Nanobody changes against an HTH cro/C1-type domain

The target was an HTH cro/C1-type domain-containing protein, a member of the helix-turn-helix family, and the sequence used may be just one domain of it. The site combined exposed hydrophobic side chains on its later helices with neighbouring loops, the N-terminus and an acidic C-terminal tail.

Target sequence: MSILKTKIHELRRERNMKQEELAKLVGVRRETIGHLENERYNPSLKLAMDIAKVFGKSVEEVFEFIDDEEE

Starting nanobody: QVQLVESGGGSVQAGGSLRLSCAASGNTSSIKEMGWFRQGPGKEREGVASINVGDGSTYYTDSVKGRFTISQDNAKNTIYLQMNSLKPEDTAMYFCAGLALVRTRSGSSRPRLYWGRGTQVTVSS

Predicted starting complex, target first:
């Protein structure tokens, strides 16, 4: 199974933000945030954009997409 | 590989309209979603709109809702961004993005984000 690495846990913890708080800000269930942090879920482009905006980061700073050499 | 080519940028007065296009080529069947991002002067690149190429569902950031419309032409592997009621705050480099699932040498499917080169939109007051 392909799993996307994320920095969501680290970024959320730095801000003392609960999973539920992030979920409310981006309009998903708390368990969706939990799945993302446990790398069990690939987000939609919309969700990735919304999460990055909450942290004031680019999408690529929050999510570790593969690059050309990994093909 | 996937290549994304934007067009349709330019300069327009506030209140005007522009239509951006993004044509995808290469392994386009791997693309699951496409969208538009923008980067204004001194700012981070932000998401503007996206579309799921499979079911056609769309999403917009709040600042463009009601003014911008994303659409797709599946036969041409192309998405569009119709931008109406443009404001100086919409001035930015607009980038097309494609989210694909790509099979690695190990046989795993991994998400990859493709970017176009960008097209400049300038809105003068």
């Amino acid at each position: 199974m392909s799993i996307l690495k994320t920095k969501i846990h680290e970024l959320r913890r730095e801000r003392n933000m609960k999973q539920e708080e992030l979920a409310k800000l981006v309009g998903v269930r708390r368990e969706t945030i939990g799945h993302l942090e446990n790398e069990r879920y690939n987000p939609s482009l919309k969700l990735a954009m919304d999460i990055a905006k909450v942290f004031g980061k680019s999408v690529e700073e929050v999510f570790e997409f593969i690059d050309d050499e990994e093909e | 590989q996937v290549q994304l080519v934007e067009s349709g940028g330019g300069s327009v007065q506030a209140g005007g309209s522009l239509r951006l296009s993004c044509a995808a080529s290469g392994n386009t069947s791997s693309i699951k979603e496409m969208g538009w991002f923008r980067q204004g002067p001194g700012k981070e690149r932000e998401g503007v709109a996206s579309i799921n190429v499979g079911d056609g569902s769309t999403y917009y950031t709040d600042s463009v809702k009601g003014r911008f419309t994303i659409s797709q032409d599946n036969a041409k592997n192309t998405i569009y961004l119709q931008m109406n009621s443009l404001k100086p705050e919409d001035t930015a480099m607009y980038f097309c993005a494609g989210l694909a699932l790509v099979r690695t040498r190990s046989g795993s499917s991994r998400p990859r984000l493709y970017w176009g080169r960008g097209t400049q939109v300038t809105v003068s007051s």

Residues are numbered sequentially along each chain, not by an antibody scheme. All structures and effects here were computed, by modelling complexes and comparing their interfaces, and none was measured. Each mutant was made from the baseline, meaning the best design up to that point, and compared with it. Changes always refer to the nanobody.

Gly35Leu, in CDR1, made the predicted hold on the target much looser. The glycine had only grazed target Leu45, and with leucine the complex could not be modelled reliably. A glycine leaves room for a partner's side chain, so filling that space may have crowded Leu45 out. The baseline stayed.

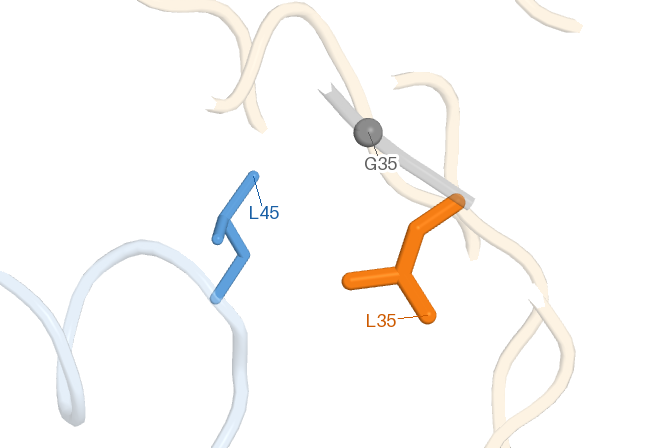
Gly35Leu beside target Leu45, with the old side chain in gray, the new one in orange and target residues in blue. Here and below, any dashes link polar atoms that lie close in one sampled model; the text goes by what most predictions agree on, which may be fewer bonds.

The Ser109Asp/Leu113Ala mutant was predicted to bind worse and was dropped. In CDR3, Ser109 had made a backbone hydrogen bond with target Ser2, and Leu113 had rested against target Phe65. The mutant had no dependable binding mode. Alanine would cover less of the aromatic ring, and aspartate added charge, but their effects could not be separated.

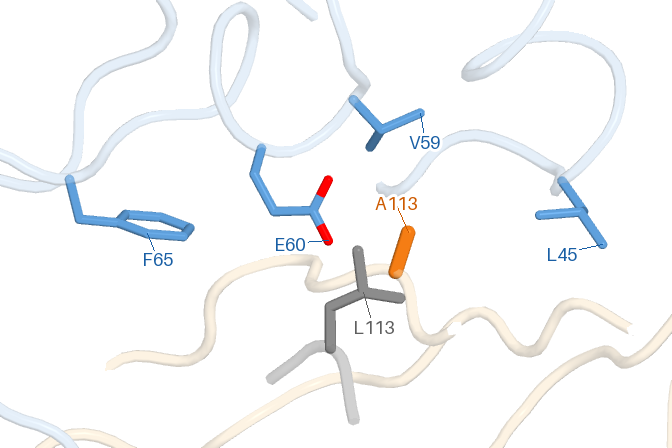
Leu113Ala with target Leu45, Val59, Glu60 and Phe65.

Arg105Phe, also in CDR3, appeared in the model to leave binding about the same. The arginine had only brushed target Glu71, and the phenylalanine found no lasting partner. Elsewhere, binder Tyr59 gained contact with target Asp50. Position 105 seemed to contribute little in this design, and the change was not kept.

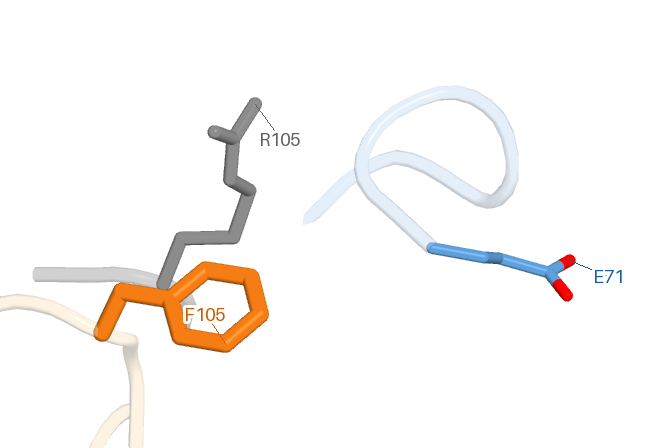
Arg105Phe near target Glu71.

With Pro111Lys/Leu113Val, the expected grip was far looser. Pro111 had leaned on target Leu4 and shared a backbone-to-backbone hydrogen bond with target Ile66, while Leu113 had covered target Phe65. No reliable complex emerged. A charge placed among hydrophobic residues and a shorter, branched side chain at 113 were both plausible causes. Neither change was kept.

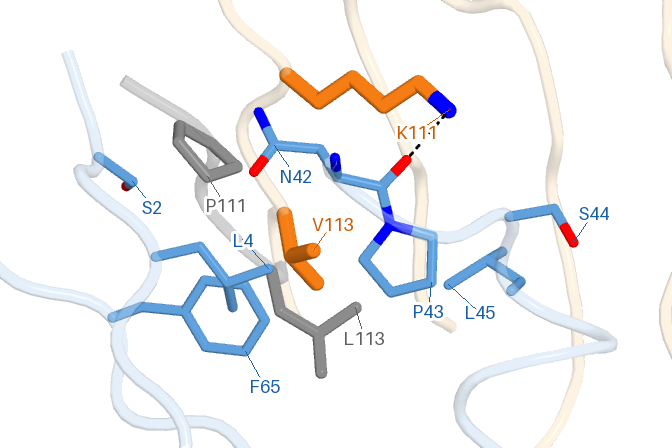
Pro111Lys/Leu113Val with nearby target residues, including Leu4, Asn42, Pro43 and Phe65.

Gly35Leu/Leu99Trp was dropped, with much worse predicted binding. It put leucine next to target Leu45 again and enlarged the CDR3 leucine that had touched target Phe65. The model could not place the nanobody with confidence. Since Gly35Leu had done this by itself, the result said little about tryptophan at 99.

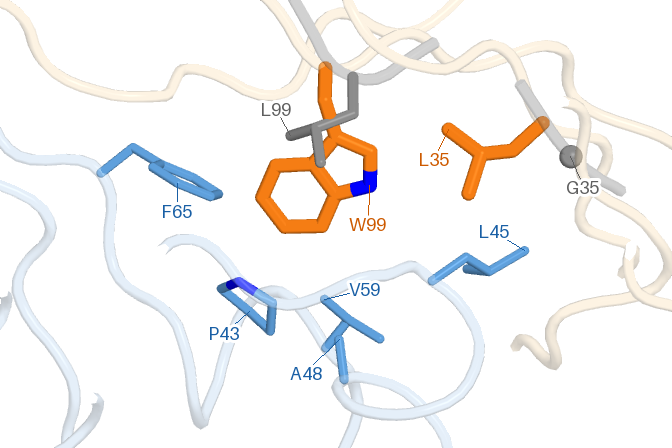
Leu99Trp/Gly35Leu with target Pro43, Leu45, Ala48, Val59 and Phe65.

When Glu33Asp/Ser50Leu was modelled, it appeared to enhance binding greatly, and it became the baseline. In CDR1, the shorter Asp33 kept the glutamate's contacts with target Ser44 and Leu45, including the hydrogen bond to the Leu45 backbone. In CDR2, Ser50 had touched only Leu45, whereas leucine also reached target Lys46 and Met49. Binder Phe37 lost contact with target Val59, and binder Glu44 no longer sat close to the like charge of target Glu61. A less flexible hydrogen-bond partner, broader hydrophobic contact and reduced repulsion could each have helped, but the two changes were not tried separately.

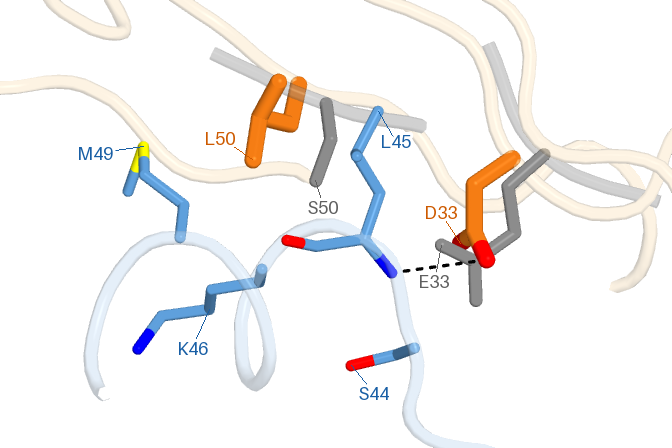
Glu33Asp/Ser50Leu with target Ser44, Leu45, Lys46 and Met49.

Arg103Asp, in CDR3, tightened the predicted hold and was carried forward. The arginine had scarcely reached target Glu71, and the aspartate made no consistent contact with the target. The contacts did not explain the gain, though an indirect effect on the shape of the loop was possible.

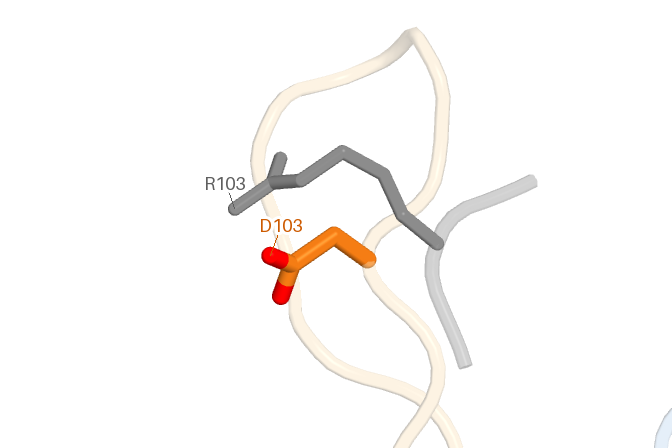
Arg103Asp, with no target residue near enough to be drawn.

The Asp33Phe/Pro111Trp mutant was computed to bind far worse and was set aside. Asp33 had hydrogen-bonded to the backbone of target Leu45, which a phenylalanine side chain cannot do. Pro111 had nestled against target Leu4, Asn42 and Phe65, where tryptophan may have been too large. With no trustworthy complex, the loss could not be assigned to either change.

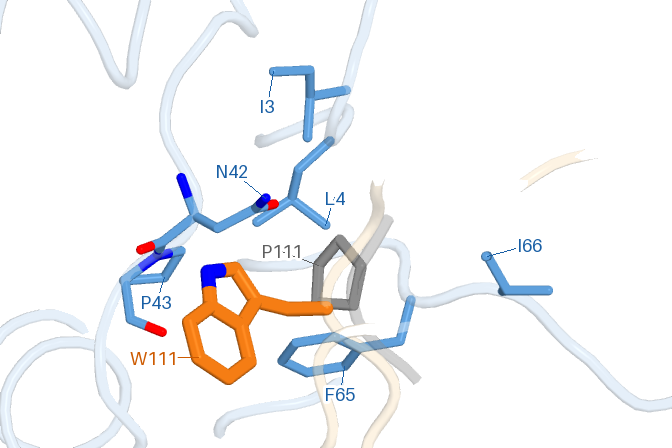
Pro111Trp, laid onto the earlier design's pose, with target Ile3, Leu4, Asn42, Pro43, Phe65 and Ile66.

Arg110Lys/Arg112Glu appeared to impair modelled binding severely, and the baseline stood. These CDR3 arginines had both lain against target Ile66, with Arg110 also touching target Ile3 and Arg112 forming a salt bridge to target Asp68. The mutant settled into no clear position. Lysine preserved the charge at 110, while glutamate at 112 would face an acidic tail, making repulsion a likely but unisolated cause.

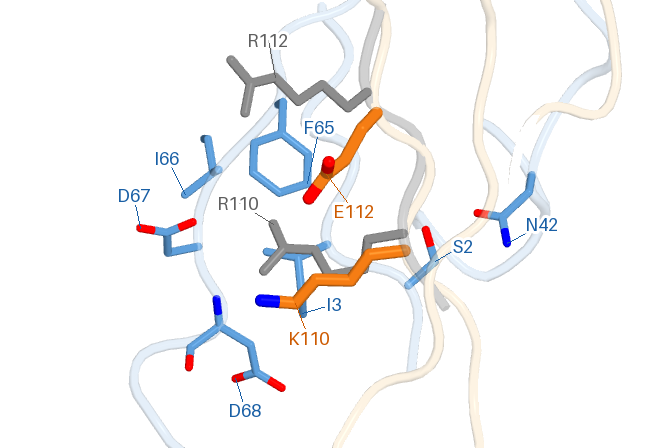
Arg112Glu/Arg110Lys with nearby target residues, including Ile3, Ile66, Asp67 and Asp68.

For Leu50Thr/Arg112His, the predicted hold was much looser, and neither change was retained. Thr50 kept target Leu45 but lost Lys46 and Met49. His112 hydrogen-bonded to the backbone of target Ile66 and touched Asp67, but the salt bridge to Asp68 was gone, as expected of a shorter, mostly neutral side chain. Binder Leu113 left target Glu60, and binder Glu44 again approached target Glu61. Contacts gained by binder Phe37 with target Val59 and binder Tyr59 with target Asp50 evidently did not compensate.

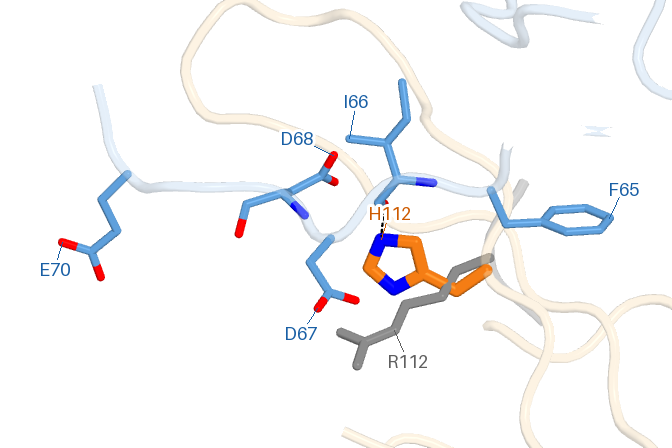
Arg112His with target Phe65, Ile66, Asp67, Asp68 and Glu70.

Arg112Met alone was predicted to bind far worse and was dropped. Methionine still lay on target Ile66 and also touched Asp67, but it could not pair with Asp68. Binder Leu113 lost its contact with target Glu60, which instead formed a salt bridge with framework Arg45 of the binder. Because a long hydrophobic side chain was not enough, the arginine's charged tip probably mattered.

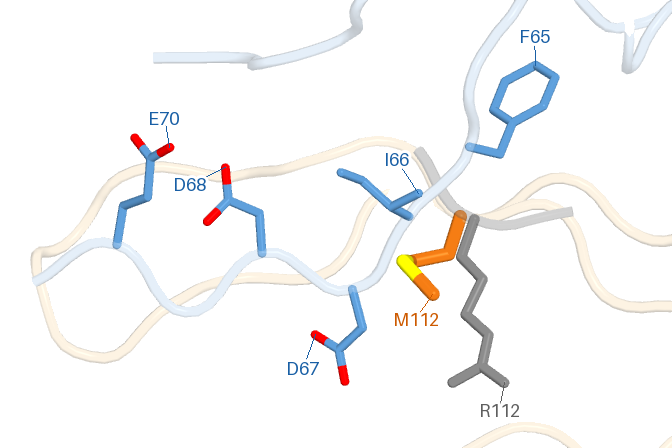
Arg112Met with target Phe65, Ile66, Asp67, Asp68 and Glu70.

Modelling Tyr59Gln/Arg105Asn suggested greatly impaired binding, so the baseline was unchanged. In CDR2, Tyr59 had spread over target Lys46 and Met49 and hydrogen-bonded to target Lys53, whereas Arg105 had hardly met target Glu71. The mutant gave no convincing complex. Losing the aromatic ring seemed the likelier cause, given that position 105 had tolerated phenylalanine, but Tyr59Gln was not tried alone.

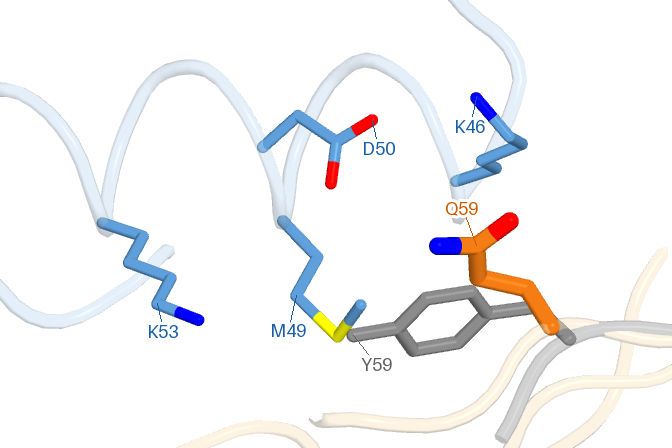
Tyr59Gln with target Lys46, Met49, Asp50 and Lys53.

Ala97Val, at the base of CDR3, left the predicted hold neither tighter nor looser. Alanine had just skimmed target Leu45, and valine made fuller contact with it, but binder Phe37 lost its own contact with that leucine. One hydrophobic contact apparently replaced another, and the change was not adopted.

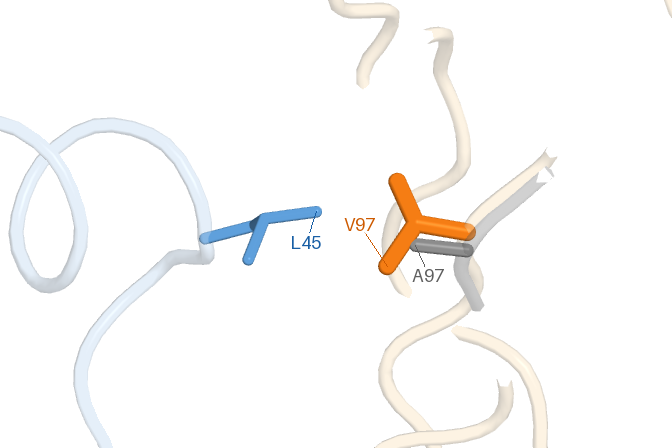
Ala97Val beside target Leu45.

The Arg112Lys/Leu113Val mutant was dropped, as its computed binding was far worse. Arg112 had engaged target Ile66 and Asp68, and Leu113 had touched target Glu60 and Phe65. No binding mode was dependable afterwards. Lysine keeps the charge but lacks arginine's flat hydrogen-bonding group, and valine reaches less far than leucine. Either could have been responsible.

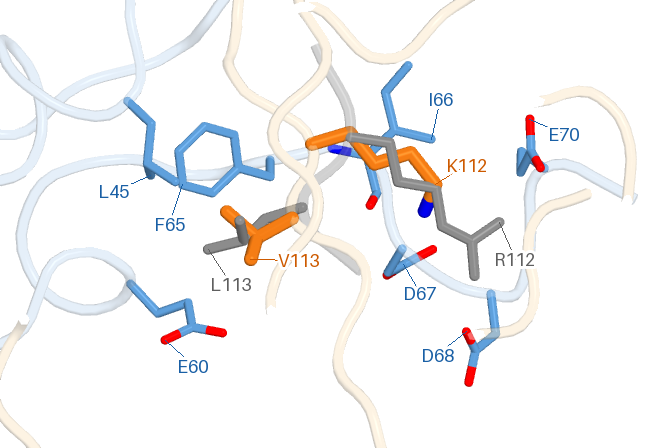
Arg112Lys/Leu113Val, laid onto the earlier design's pose, with target residues including Glu60, Phe65, Ile66 and Asp68.

Leu50Ser/Pro111Leu appeared to enhance binding in the model and became the baseline. Position 50 returned to serine, which touched target Leu45 and Met49 but not Lys46. Leu111 kept the backbone hydrogen bond with target Ile66 and the contacts with Asn42 and Phe65, while trading Leu4 for Pro43. Binder Gln1 gained a hydrogen bond to target Glu71 and binder Phe37 regained target Val59, although binder Leu101 left target Asn42 and binder Glu44 was back near target Glu61. Leucine may have fitted the hydrophobic patch better than proline, but its effect was not isolated. Leucine at 50 was evidently dispensable in this combination.

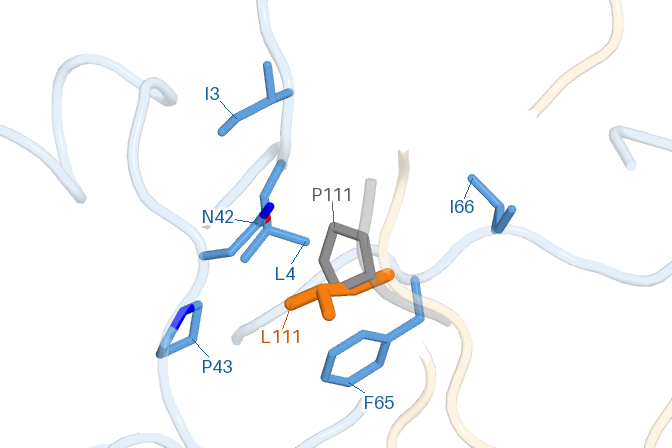
Pro111Leu with target Ile3, Leu4, Asn42, Pro43, Phe65 and Ile66.

Leu113Lys made the expected hold much looser and was discarded. Leucine had sat against target Phe65, and with lysine the complex could not be confidently modelled. Despite the acidic target residues nearby, this spot seemed to need a hydrophobic side chain of leucine's reach. That reading also fitted the earlier mutants containing alanine or valine here.

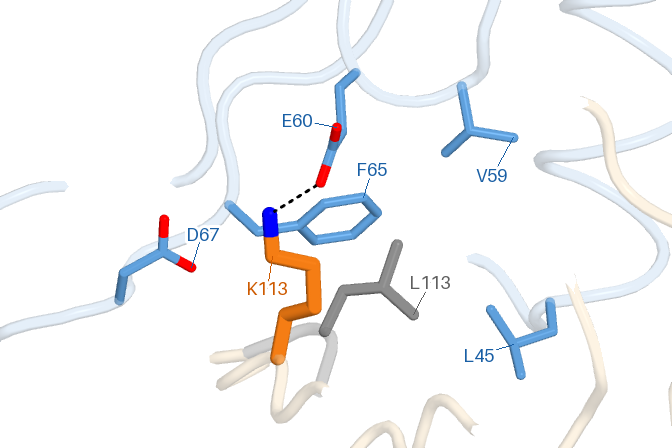
Leu113Lys with target Leu45, Val59, Glu60, Phe65 and Asp67.

The Arg112Tyr mutant was predicted to bind far worse and was not kept. In this baseline, Arg112 had run along target Ile66, Asp67 and Asp68 and formed salt bridges with Asp68 and Glu71. Tyrosine only glanced off Asp68. Binder Val102 also lost target Ile66 and Glu71, and binder Thr61 lost its hydrogen bond to target Lys53. New salt bridges, from binder Arg45 to target Glu60 and from binder Asp62 to target Lys53, did not offset this. A rigid, neutral ring apparently could not hold the acidic tail.

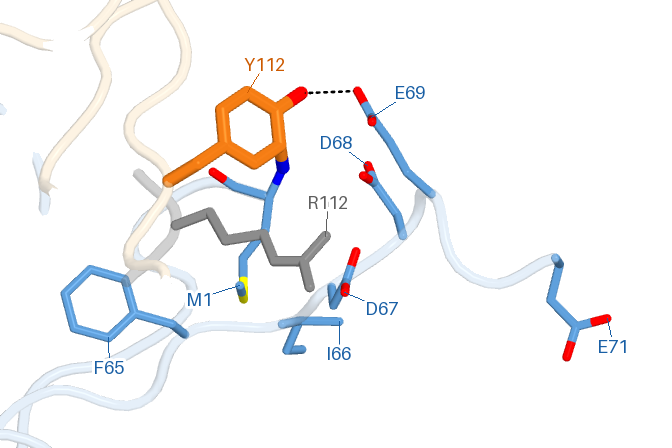
Arg112Tyr with nearby target residues, including Ile66, Asp67, Asp68 and Glu71.

The best design overall carried Glu33Asp/Arg103Asp/Pro111Leu, with position 50 back at its original serine. Its interface was modelled with confidence, and its predicted binding was far better than that of the starting nanobody.

Final nanobody: QVQLVESGGGSVQAGGSLRLSCAASGNTSSIKDMGWFRQGPGKEREGVASINVGDGSTYYTDSVKGRFTISQDNAKNTIYLQMNSLKPEDTAMYFCAGLALVDTRSGSSRLRLYWGRGTQVTVSS

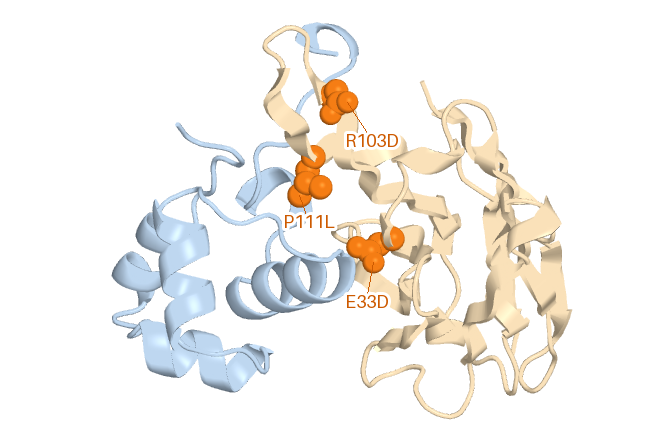
The final complex, with the target in pale blue, the binder in pale orange and the side chains that differ from the start as orange spheres.

The predictions favored a binder that enclosed target Leu45 without crowding it. Binder Phe37, Ser50 and Leu99 surrounded that side chain, Gly35 left room, and Asp33 hydrogen-bonded to its backbone. Beside them, binder Tyr59 offered a ring to target Lys46 and Met49 and a hydrogen bond to target Asp50, while framework Trp115 engaged target Glu60.

Around target Phe65, the models favored medium-sized hydrophobic side chains, with leucines at binder positions 99, 111 and 113, and a backbone hydrogen bond from 111 to target Ile66. The acidic tail was best met by arginine at 112, which could both lie along target Ile66 and pair with Asp68 and Glu71. Every mutant that replaced it was predicted to bind far worse. Positions 97 and 105 each tolerated a change without gain, and aspartate was favored at 103 for reasons the contacts did not reveal.

The clearest things to avoid, according to the predictions, were bulk at 35, a neutral side chain at 112 and a positive charge at 113. Paired changes gave weaker warnings against large aromatics at 33 and 111, lysine at 111, glutamate or lysine at 112, shortening Leu113 and removing the ring of Tyr59.